The starting design was an antibody Fv modelled against a BrnT family toxin from Alphaproteobacteria, lying across the toxin's N-terminus, a hydrophobic patch on its strands and a short loop between two of them. All structures and outcomes here were computed, with no affinity measurement behind them.

Target sequence: MAIVFDPEKNAHNIATRGISFEEAAAFDWSASSIGRDLRRDYGEDRYIAVGPIRDRLHVLVFTIRGADIRVISLRRANDREQAAHAEKARPLSDR

Starting design: VH: QVQLVQSGAEVKKPGSSVKVSCKASGYTSNRYGNSWVRQAPGQGLEYLGYIMPLFDYENYNDKFKGRVTITADKSTSTAYMELSSLRSEDTAVYYCARHPLFTADTGLPVWGQGTMVTVSS VL: DVVMTQSPLSLPVTLGQPASISCRSSQSLLNSNGDNYLYWFQQRPGQSPRRLIYKASNRASGVPDRFSGSGSGTDFTLKISRVEAEDVGVYYCMQTLEGPFTFGQGTKLEIK

The predicted pose of the binder on its target:
């Protein structure tokens, strides 16, 4: 399964956020949380993953098409998302 | 390397169900898609669907909609395919195949040995 | 569904001679990322399928370099530069651009 995306949407993401969808290739899935994106009826299944790229937590919105992950959006996580992610990653014995 | 070992051959009556298992040995993780493909005697390959346990995501060939259920047990690295309301036309070898996630080396690189399912009265 | 059409369906070849198998899709398999989502498989008698070529032209690990894939869009070719006795079997193309994944009908390669 590969990372794919629309080049025009990527250019927009770079222009508005300074982040290329190509950086999704470095997404650490083992340290991520993944859920369905139910914010709207997109006419397709969309997912939100919150996880690190290098030392920064990111929010990756994607869909699955054929054998690939198609990136829709990629941004850095805000403070609220970082706090929520840290709480989920905390071992139960520490809670 | 990953090896896929499938459950043994089955003989079934029309109208019944069959559940074929596919266990991965070696490296075990949920970072894979598990596909199911069948081949009727003397015929070509036909895709049934797949599961991606990491995403809780399933995709089915519409030809089998309502009759095929694909599931996985992450703790045992085992995928299952259940085909219900069996007909004589469902007589085939059923293959599982794995596609690793997050790699450029795509397609179905790893296949199980196949499970013969015979549907007869 | 994307229809995959192979030709020929039967391919007798003299040992040591080249072989060529064509695969045509009902729609382009070229994704916006520049990749063609076309794969070639070999099935030897009594065995499970084995992947030979991924993304139209990339030879899978452990596949002899006498096998090569080419093409783009809707027309693809698998070539064997010099057929060996072990190459006997059925060859399938497969697309993964659109679900459900679909296979060609198969091409049976035999030594004449």
């Amino acid at each position: 399964m590969a990372i794919v995306f629309d080049p025009e949407k990527n250019a927009h993401n770079i222009a508005t956020r300074g982040i290329s969808f190509e950086e999704a290739a470095a997404f650490d899935w083992s340290a991520s949380s993944i859920g369905r994106d139910l914010r709207r009826d997109y006419g397709e299944d969309r997912y939100i993953a919150v996880g690190p790229i290098r030392d920064r937590l990111h929010v990756l919105v994607f869909t699955i098409r054929g054998a690939d992950i198609r990136v829709i959006s990629l941004r850095r996580a805000n403070d609220r998302e970082q706090a929520a992610h840290a709480e989920k990653a905390r071992p139960l014995s520490d809670r | 390397q990953v090896q896929l070992v499938q459950s043994g051959a089955e003989v079934k009556k029309p109208g019944s169900s069959v559940k074929v298992s596919c266990k991965a040995s070696g490296y075990t993780s949920n970072r894979y898609g598990n596909s199911w493909v069948r081949q009727a005697p003397g015929q070509g390959l036909e895709y049934l669907g797949y599961i991606m346990p990491l995403f809780d995501y399933e995709n089915y060939n519409d030809k089998f909609k309502g009759r095929v259920t694909i599931t996985a047990d992450k703790s045992t690295s085992t995928a299952y395919m259940e085909l219900s309301s069996l007909r004589s036309e469902d007589t085939a070898v059923y293959y599982c195949a794995r596609h690793p996630l997050f790699t450029a080396d795509t397609g179905l690189p790893v296949w199980g040995q196949g499970t013969m399912v015979t549907v007869s009265s | 569904d994307v229809v995959m059409t192979q030709s020929p369906l039967s391919l007798p070849v003299t040992l040591g001679q080249p072989a060529s198998i064509s695969c045509r899709s009902s729609q382009s398999l070229l994704n916006s990322n520049g990749d063609n989502y076309l794969y070639w498989f070999q099935q030897r008698p009594g065995q499970s399928p084995r992947r030979l070529i991924y993304k139209a032209s990339n030879r899978a690990s452990g596949v002899p370099d006498r096998f090569s894939g080419s093409g783009s869009g809707t027309d693809f070719t698998l070539k064997i530069s010099r057929v060996e006795a072990e190459d006997v079997g059925v060859y399938y193309c497969m697309q993964t651009l659109e679900g459900p994944f679909t296979f060609g009908q198969g091409t049976k390669l035999e030594i004449k």

Numbering is sequential along each chain rather than by an antibody scheme. Binder residues carry VH or VL, and all others belong to the target.

In CDR-H2, VH Phe55 sat among the target's Trp29, Ile34, Tyr47, Phe62 and Ile64. In CDR-H3, VH Pro100 and VH Thr103 made backbone hydrogen bonds with target Met1. VH Tyr50, VL Tyr37 and VL Phe101 met the target from Gly66 to Asp68.

In trial 1, VL L97H likely disfavored complex formation and was dropped. The CDR-L3 leucine had only grazed target Gly66, and the variant could not be placed reliably on the target. So marginal a contact did not explain the loss.

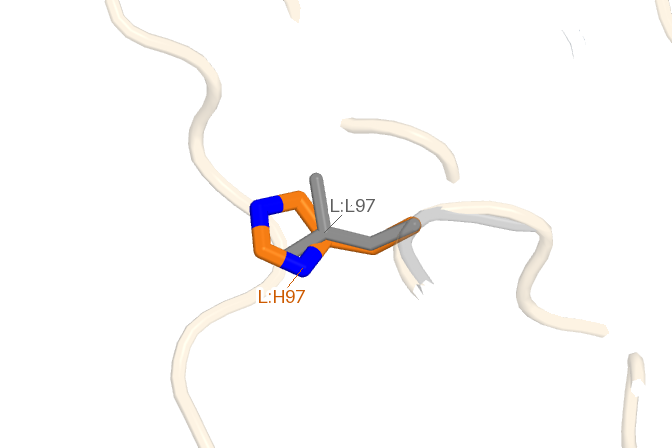
VL L97H is laid onto the earlier design's pose, with the old side chain gray and the new one orange; target residues, blue in close-ups, are too distant to be drawn here. Here and below, any dashes link polar atoms that lie close in one sampled model; the text goes by what most predictions agree on, which may be fewer bonds.

In trial 2, swapping in VH F55Y and VH F102V gave a far weaker predicted binder, and neither was kept. VH Phe55 had occupied the hydrophobic patch, while VH Phe102 in CDR-H3 had rested against target Trp29 and Ile69. No dependable pose emerged. A buried hydroxyl or the loss of an aromatic ring could each have been costly, but their effects could not be separated.

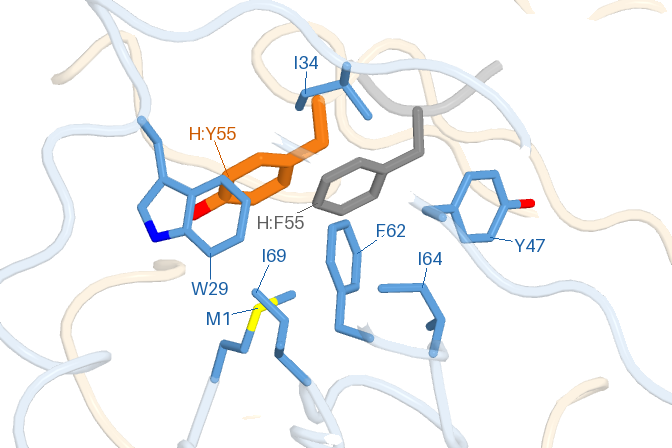
VH F55Y is shown with target Met1, Trp29, Ile34, Tyr47, Phe62, Ile64 and Ile69.

For the VL F101Y variant in trial 3, predicted affinity fell relative to the working design, which was still the start. This CDR-L3 phenylalanine had lain against target Gly66 and Ala67. The variant's placement was uncertain, so a poor fit for the hydroxyl at that loop was only an inference.

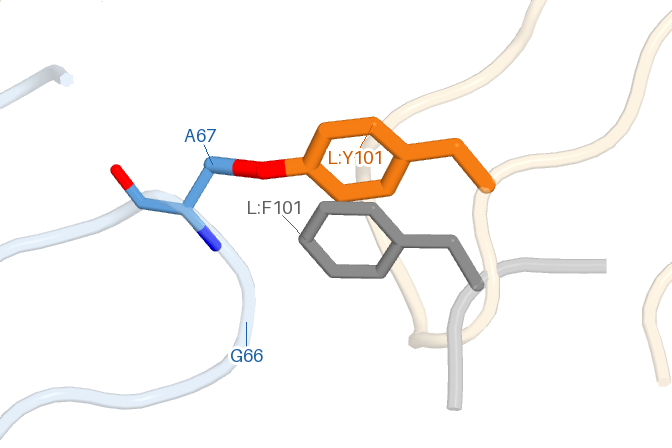
VL F101Y is shown with target Gly66 and Ala67.

When VH F55W was introduced in trial 4, the computed verdict for binding was impairment, and the phenylalanine stayed. No trustworthy pose showed where the tryptophan went. Its indole may have been too bulky for the space between target Trp29, Ile34 and Phe62.

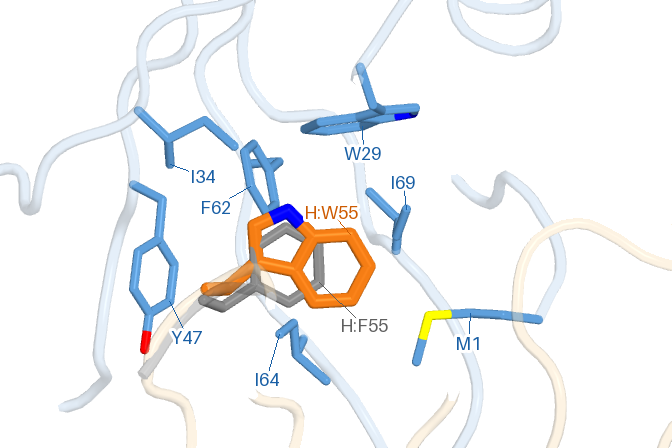
VH F55W is shown among target Met1, Trp29, Ile34, Tyr47, Phe62, Ile64 and Ile69.

As a result of VL Y37K in trial 5, predicted affinity increased, and this variant became the working design. The CDR-L1 tyrosine had leaned on target Asp68 and hydrogen-bonded to it, whereas lysine formed a salt bridge. A positive charge probably suited the carboxylate better than a neutral hydroxyl. Nearby, VL Asn33 gained a hydrogen bond to the backbone of target Ile3.

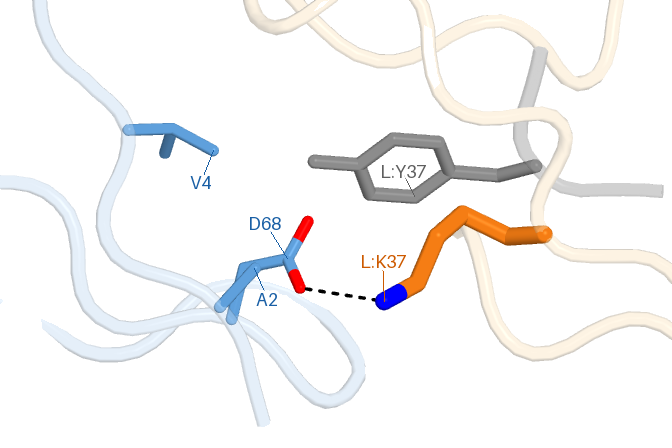
VL Y37K is shown with target Ala2, Val4 and Asp68.

In trial 6, VH Y57H likely favored complex formation and was carried forward. The CDR-H2 tyrosine had packed against target Tyr47 and Ile64. Histidine kept both contacts and added a hydrogen bond to Tyr47, suggesting that a smaller ring with polar nitrogens suited this edge of the patch.

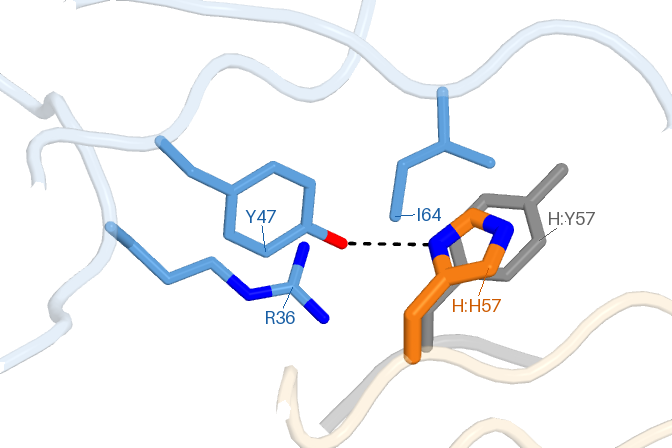
VH Y57H is shown with target Arg36, Tyr47 and Ile64.

With VH G33L swapped in for trial 7, the design ended up a stronger predicted binder, and the substitution was kept. The CDR-H1 glycine had made no lasting target contact. Leucine reached target Ala67, as VH Met52 now also did. Filling that space apparently outweighed losing the contact of VH Arg31 with target Trp29 and the hydrogen bond from VL Ser32 to the backbone of target Phe5.

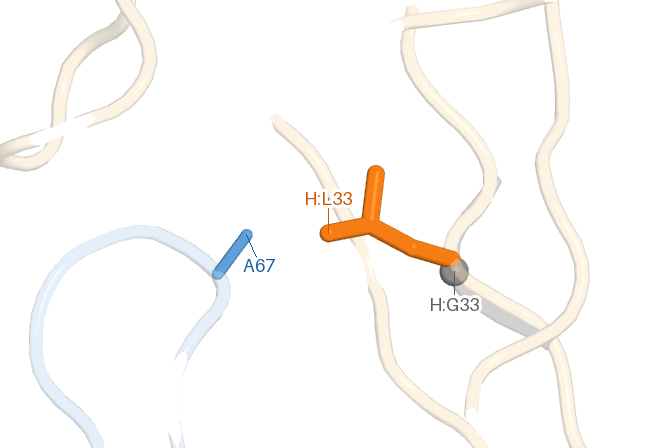
VH G33L is shown with target Ala67.

For VL N33F in trial 8, modelled affinity fell below that of the working design, so the asparagine stayed. Its amide had hydrogen-bonded to the backbone of target Ile3, while phenylalanine only brushed Ile3 and Val4. The ring had no polar group to offer that backbone and seemingly gained too little packing in exchange.

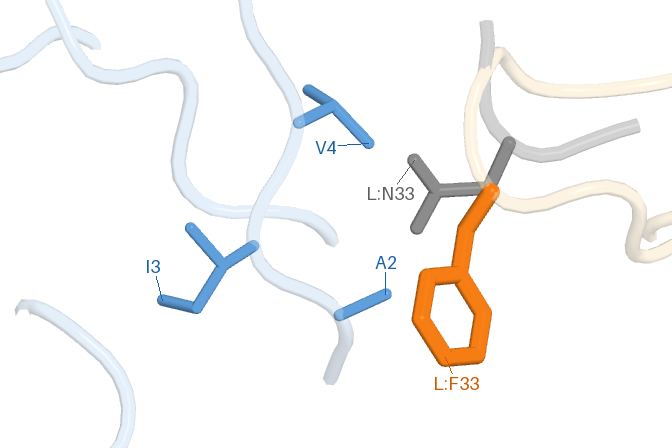
VL N33F is shown with target Ala2, Ile3 and Val4.

When VL L97Y was introduced in trial 9, the predicted verdict was essentially no change in binding, and it was not adopted. Leucine had skimmed target Arg65 and Gly66, and tyrosine settled against Arg65. However, VH Phe55 lost contact with target Ile69 and VL Asn33 lost its bond to target Ile3, which may have cancelled the gain.

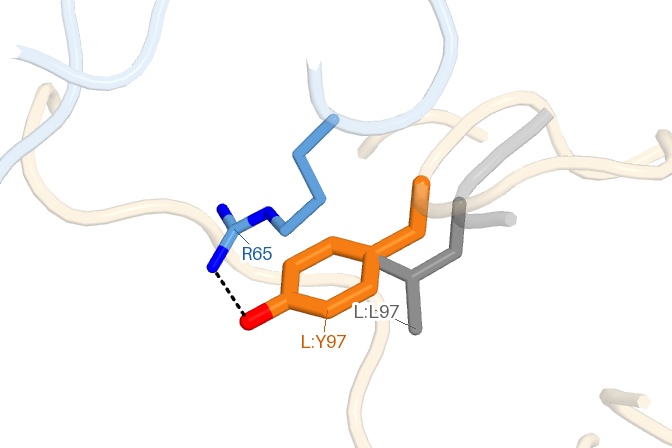
VL L97Y is shown with target Arg65.

After VH L101F in trial 10, computed affinity held, and the working design was unchanged. Both side chains at this CDR-H3 position rested on target Met1, so the ring found no new partner. VL Ser32 regained its hydrogen bond to the backbone of target Phe5, without evident benefit.

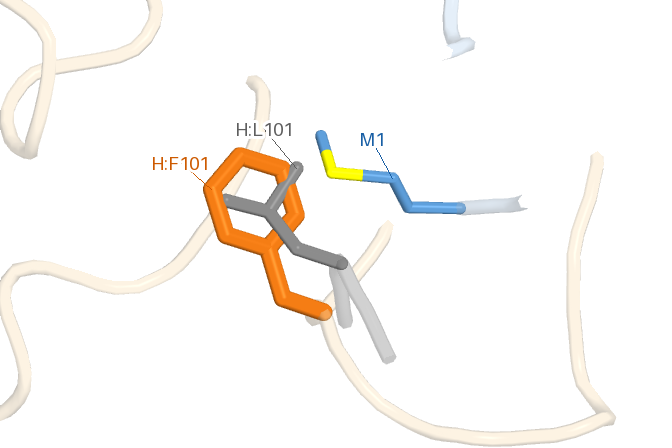
VH L101F is shown with target Met1.

In trial 11, VH F55M likely disfavored complex formation and was set aside. In the working design, the phenylalanine touched target Met1, Trp29, Ile34, Phe62, Ile64 and Ile69. Methionine kept Phe62 and Ile64 and picked up Tyr47 but lost the rest, although VH Phe102 now reached Ile69. A flexible chain probably filled the patch less well than a flat ring.

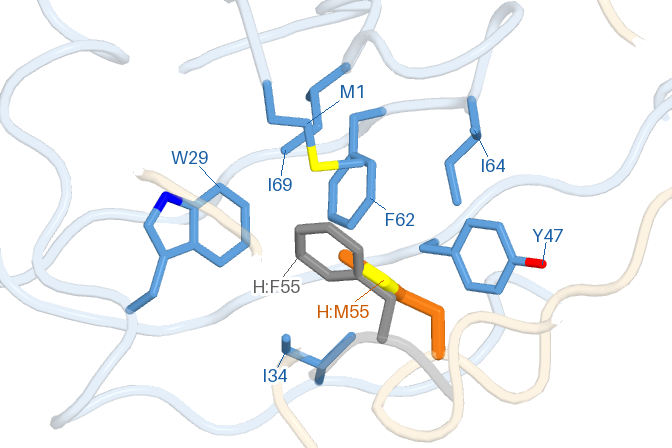
VH F55M is shown among target Met1, Trp29, Ile34, Tyr47, Phe62, Ile64 and Ile69.

In trial 12, swapping in VH L33Q and VL F101Y produced a weaker predicted binder, and both were discarded. The glutamine gave up the leucine's packing on target Ala67 and scarcely reached Gly66. The tyrosine hydrogen-bonded to the backbone of both residues, but packed only against Gly66 where phenylalanine had also covered Ala67. VL Asn31 gained contact with target Val4, while VH Met52 lost Ala67 and VH Phe55 lost Ile69. Reduced nonpolar cover of Ala67 was a plausible cause, though neither substitution could be blamed alone.

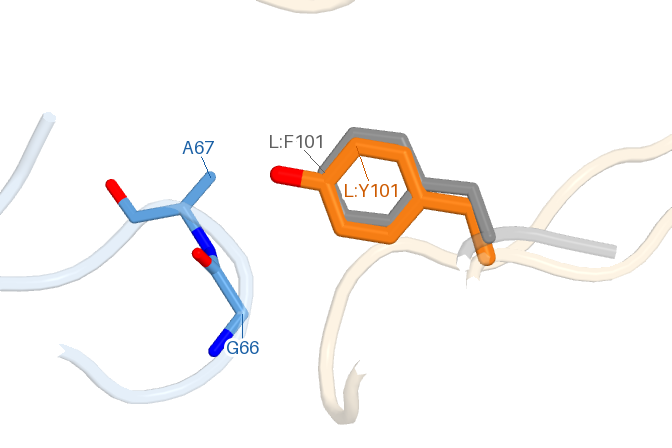
VL F101Y is shown beside target Gly66 and Ala67.

For the VH R31E variant in trial 13, expected affinity stayed about level, and the arginine was retained. Both residues lay at the fringe of target Trp29 and Ser30, so charge seemed to matter little at this CDR-H1 position. A backbone hydrogen bond between VL Thr96 and target Ala67 disappeared at no clear cost.

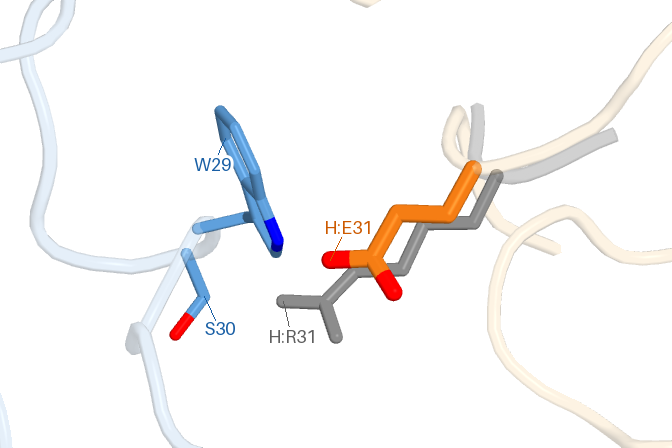
VH R31E is shown with target Trp29 and Ser30.

As a result of VH L101G and VL T96D in trial 14, predicted affinity increased, and both entered the working design. The glycine exchanged side-chain packing on target Met1 for a backbone-to-backbone hydrogen bond with it. VH His99 also bonded to the Met1 backbone, VH Leu33 packed against Met1, and VH Met52 reached target Ile69. In CDR-L3, the aspartate kept the threonine's backbone bond to target Ala67 and added packing there.

Against these gains, VH Phe55 lost Met1, VH His57 lost its packing on target Tyr47, and the backbone of VH Asp56 lost a hydrogen bond to target Arg36. Glycine may have let CDR-H3 close around the N-terminus, but neither substitution was tested alone, so the credit belonged to the pair.

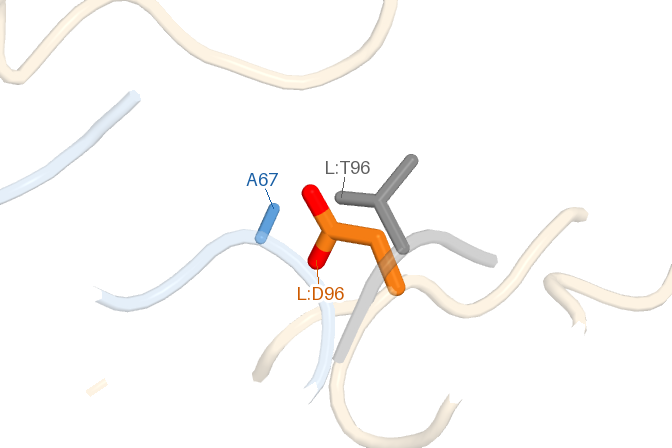
VL T96D is shown with target Ala67.

In trial 15, VL L97V likely left complex formation unaffected and was not kept. Valine, like leucine, made only glancing contact with target Arg65 and Gly66, consistent with a peripheral position. VL Glu98 lost its packing against Arg65 without an apparent penalty.

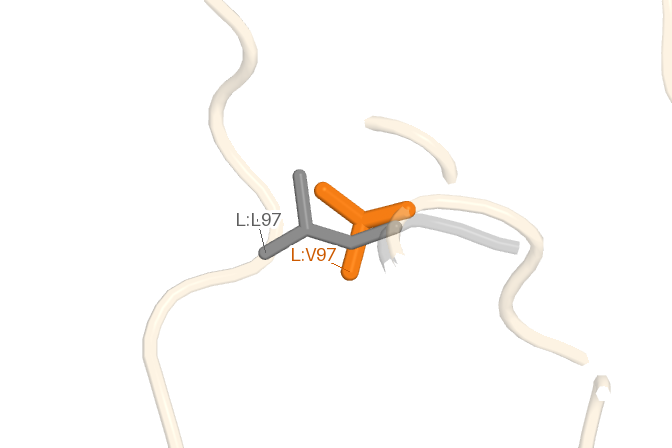
VL L97V is shown with no target residue near enough to be drawn.

The best design overall came from trial 14 and was predicted to be far better than the start. It carried VH G33L, VH Y57H, VH L101G, VL Y37K and VL T96D, and its interface was modelled with confidence.

Final design: VH: QVQLVQSGAEVKKPGSSVKVSCKASGYTSNRYLNSWVRQAPGQGLEYLGYIMPLFDHENYNDKFKGRVTITADKSTSTAYMELSSLRSEDTAVYYCARHPGFTADTGLPVWGQGTMVTVSS VL: DVVMTQSPLSLPVTLGQPASISCRSSQSLLNSNGDNKLYWFQQRPGQSPRRLIYKASNRASGVPDRFSGSGSGTDFTLKISRVEAEDVGVYYCMQDLEGPFTFGQGTKLEIK

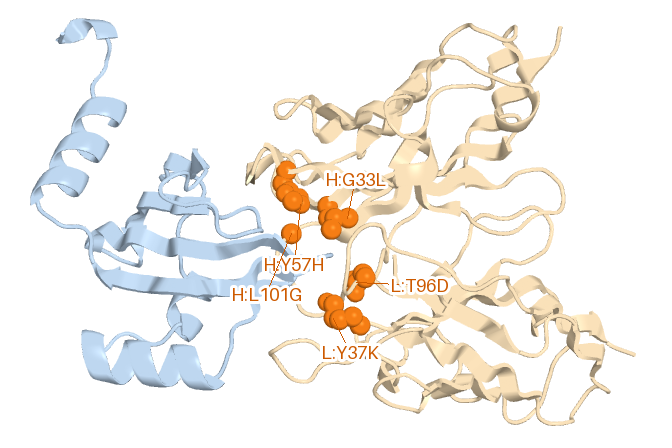
The whole final complex is shown with the target pale blue, the binder pale orange and the side chains that differ from the start as orange spheres.

Taken together, the predictions favored a closely fitted hydrophobic core with polar partners around it. The target's patch around Trp29, Ile34, Phe62, Ile64 and Ile69 was best served by phenylalanine at VH 55, supported by VH Met52, VH Leu54 and VH Phe102, with histidine at VH 57 bonding to target Tyr47. The target's Gly66–Ala67 loop suited nonpolar cover from VH Leu33 and VL Phe101, alongside hydrogen bonds to its backbone from VH Tyr50 and VL Asp96. The flanking charges were met by opposite ones: VL Lys37 at target Asp68, and the untested VL Glu98 at target Arg65. The target's N-terminal stretch called for backbone hydrogen bonds, supplied by CDR-H3 and VL Asn33, with glycine at VH 101 favored in combination with VL Asp96.

The predictions argued against tryptophan or methionine at VH 55, the pairing of VH F55Y with VH F102V, tyrosine at VL 101 with or without glutamine at VH 33, phenylalanine at VL 33 and histidine at VL 97. Reversing the charge at VH 31, enlarging VH 101 to phenylalanine, or placing tyrosine or valine at VL 97 offered no predicted gain.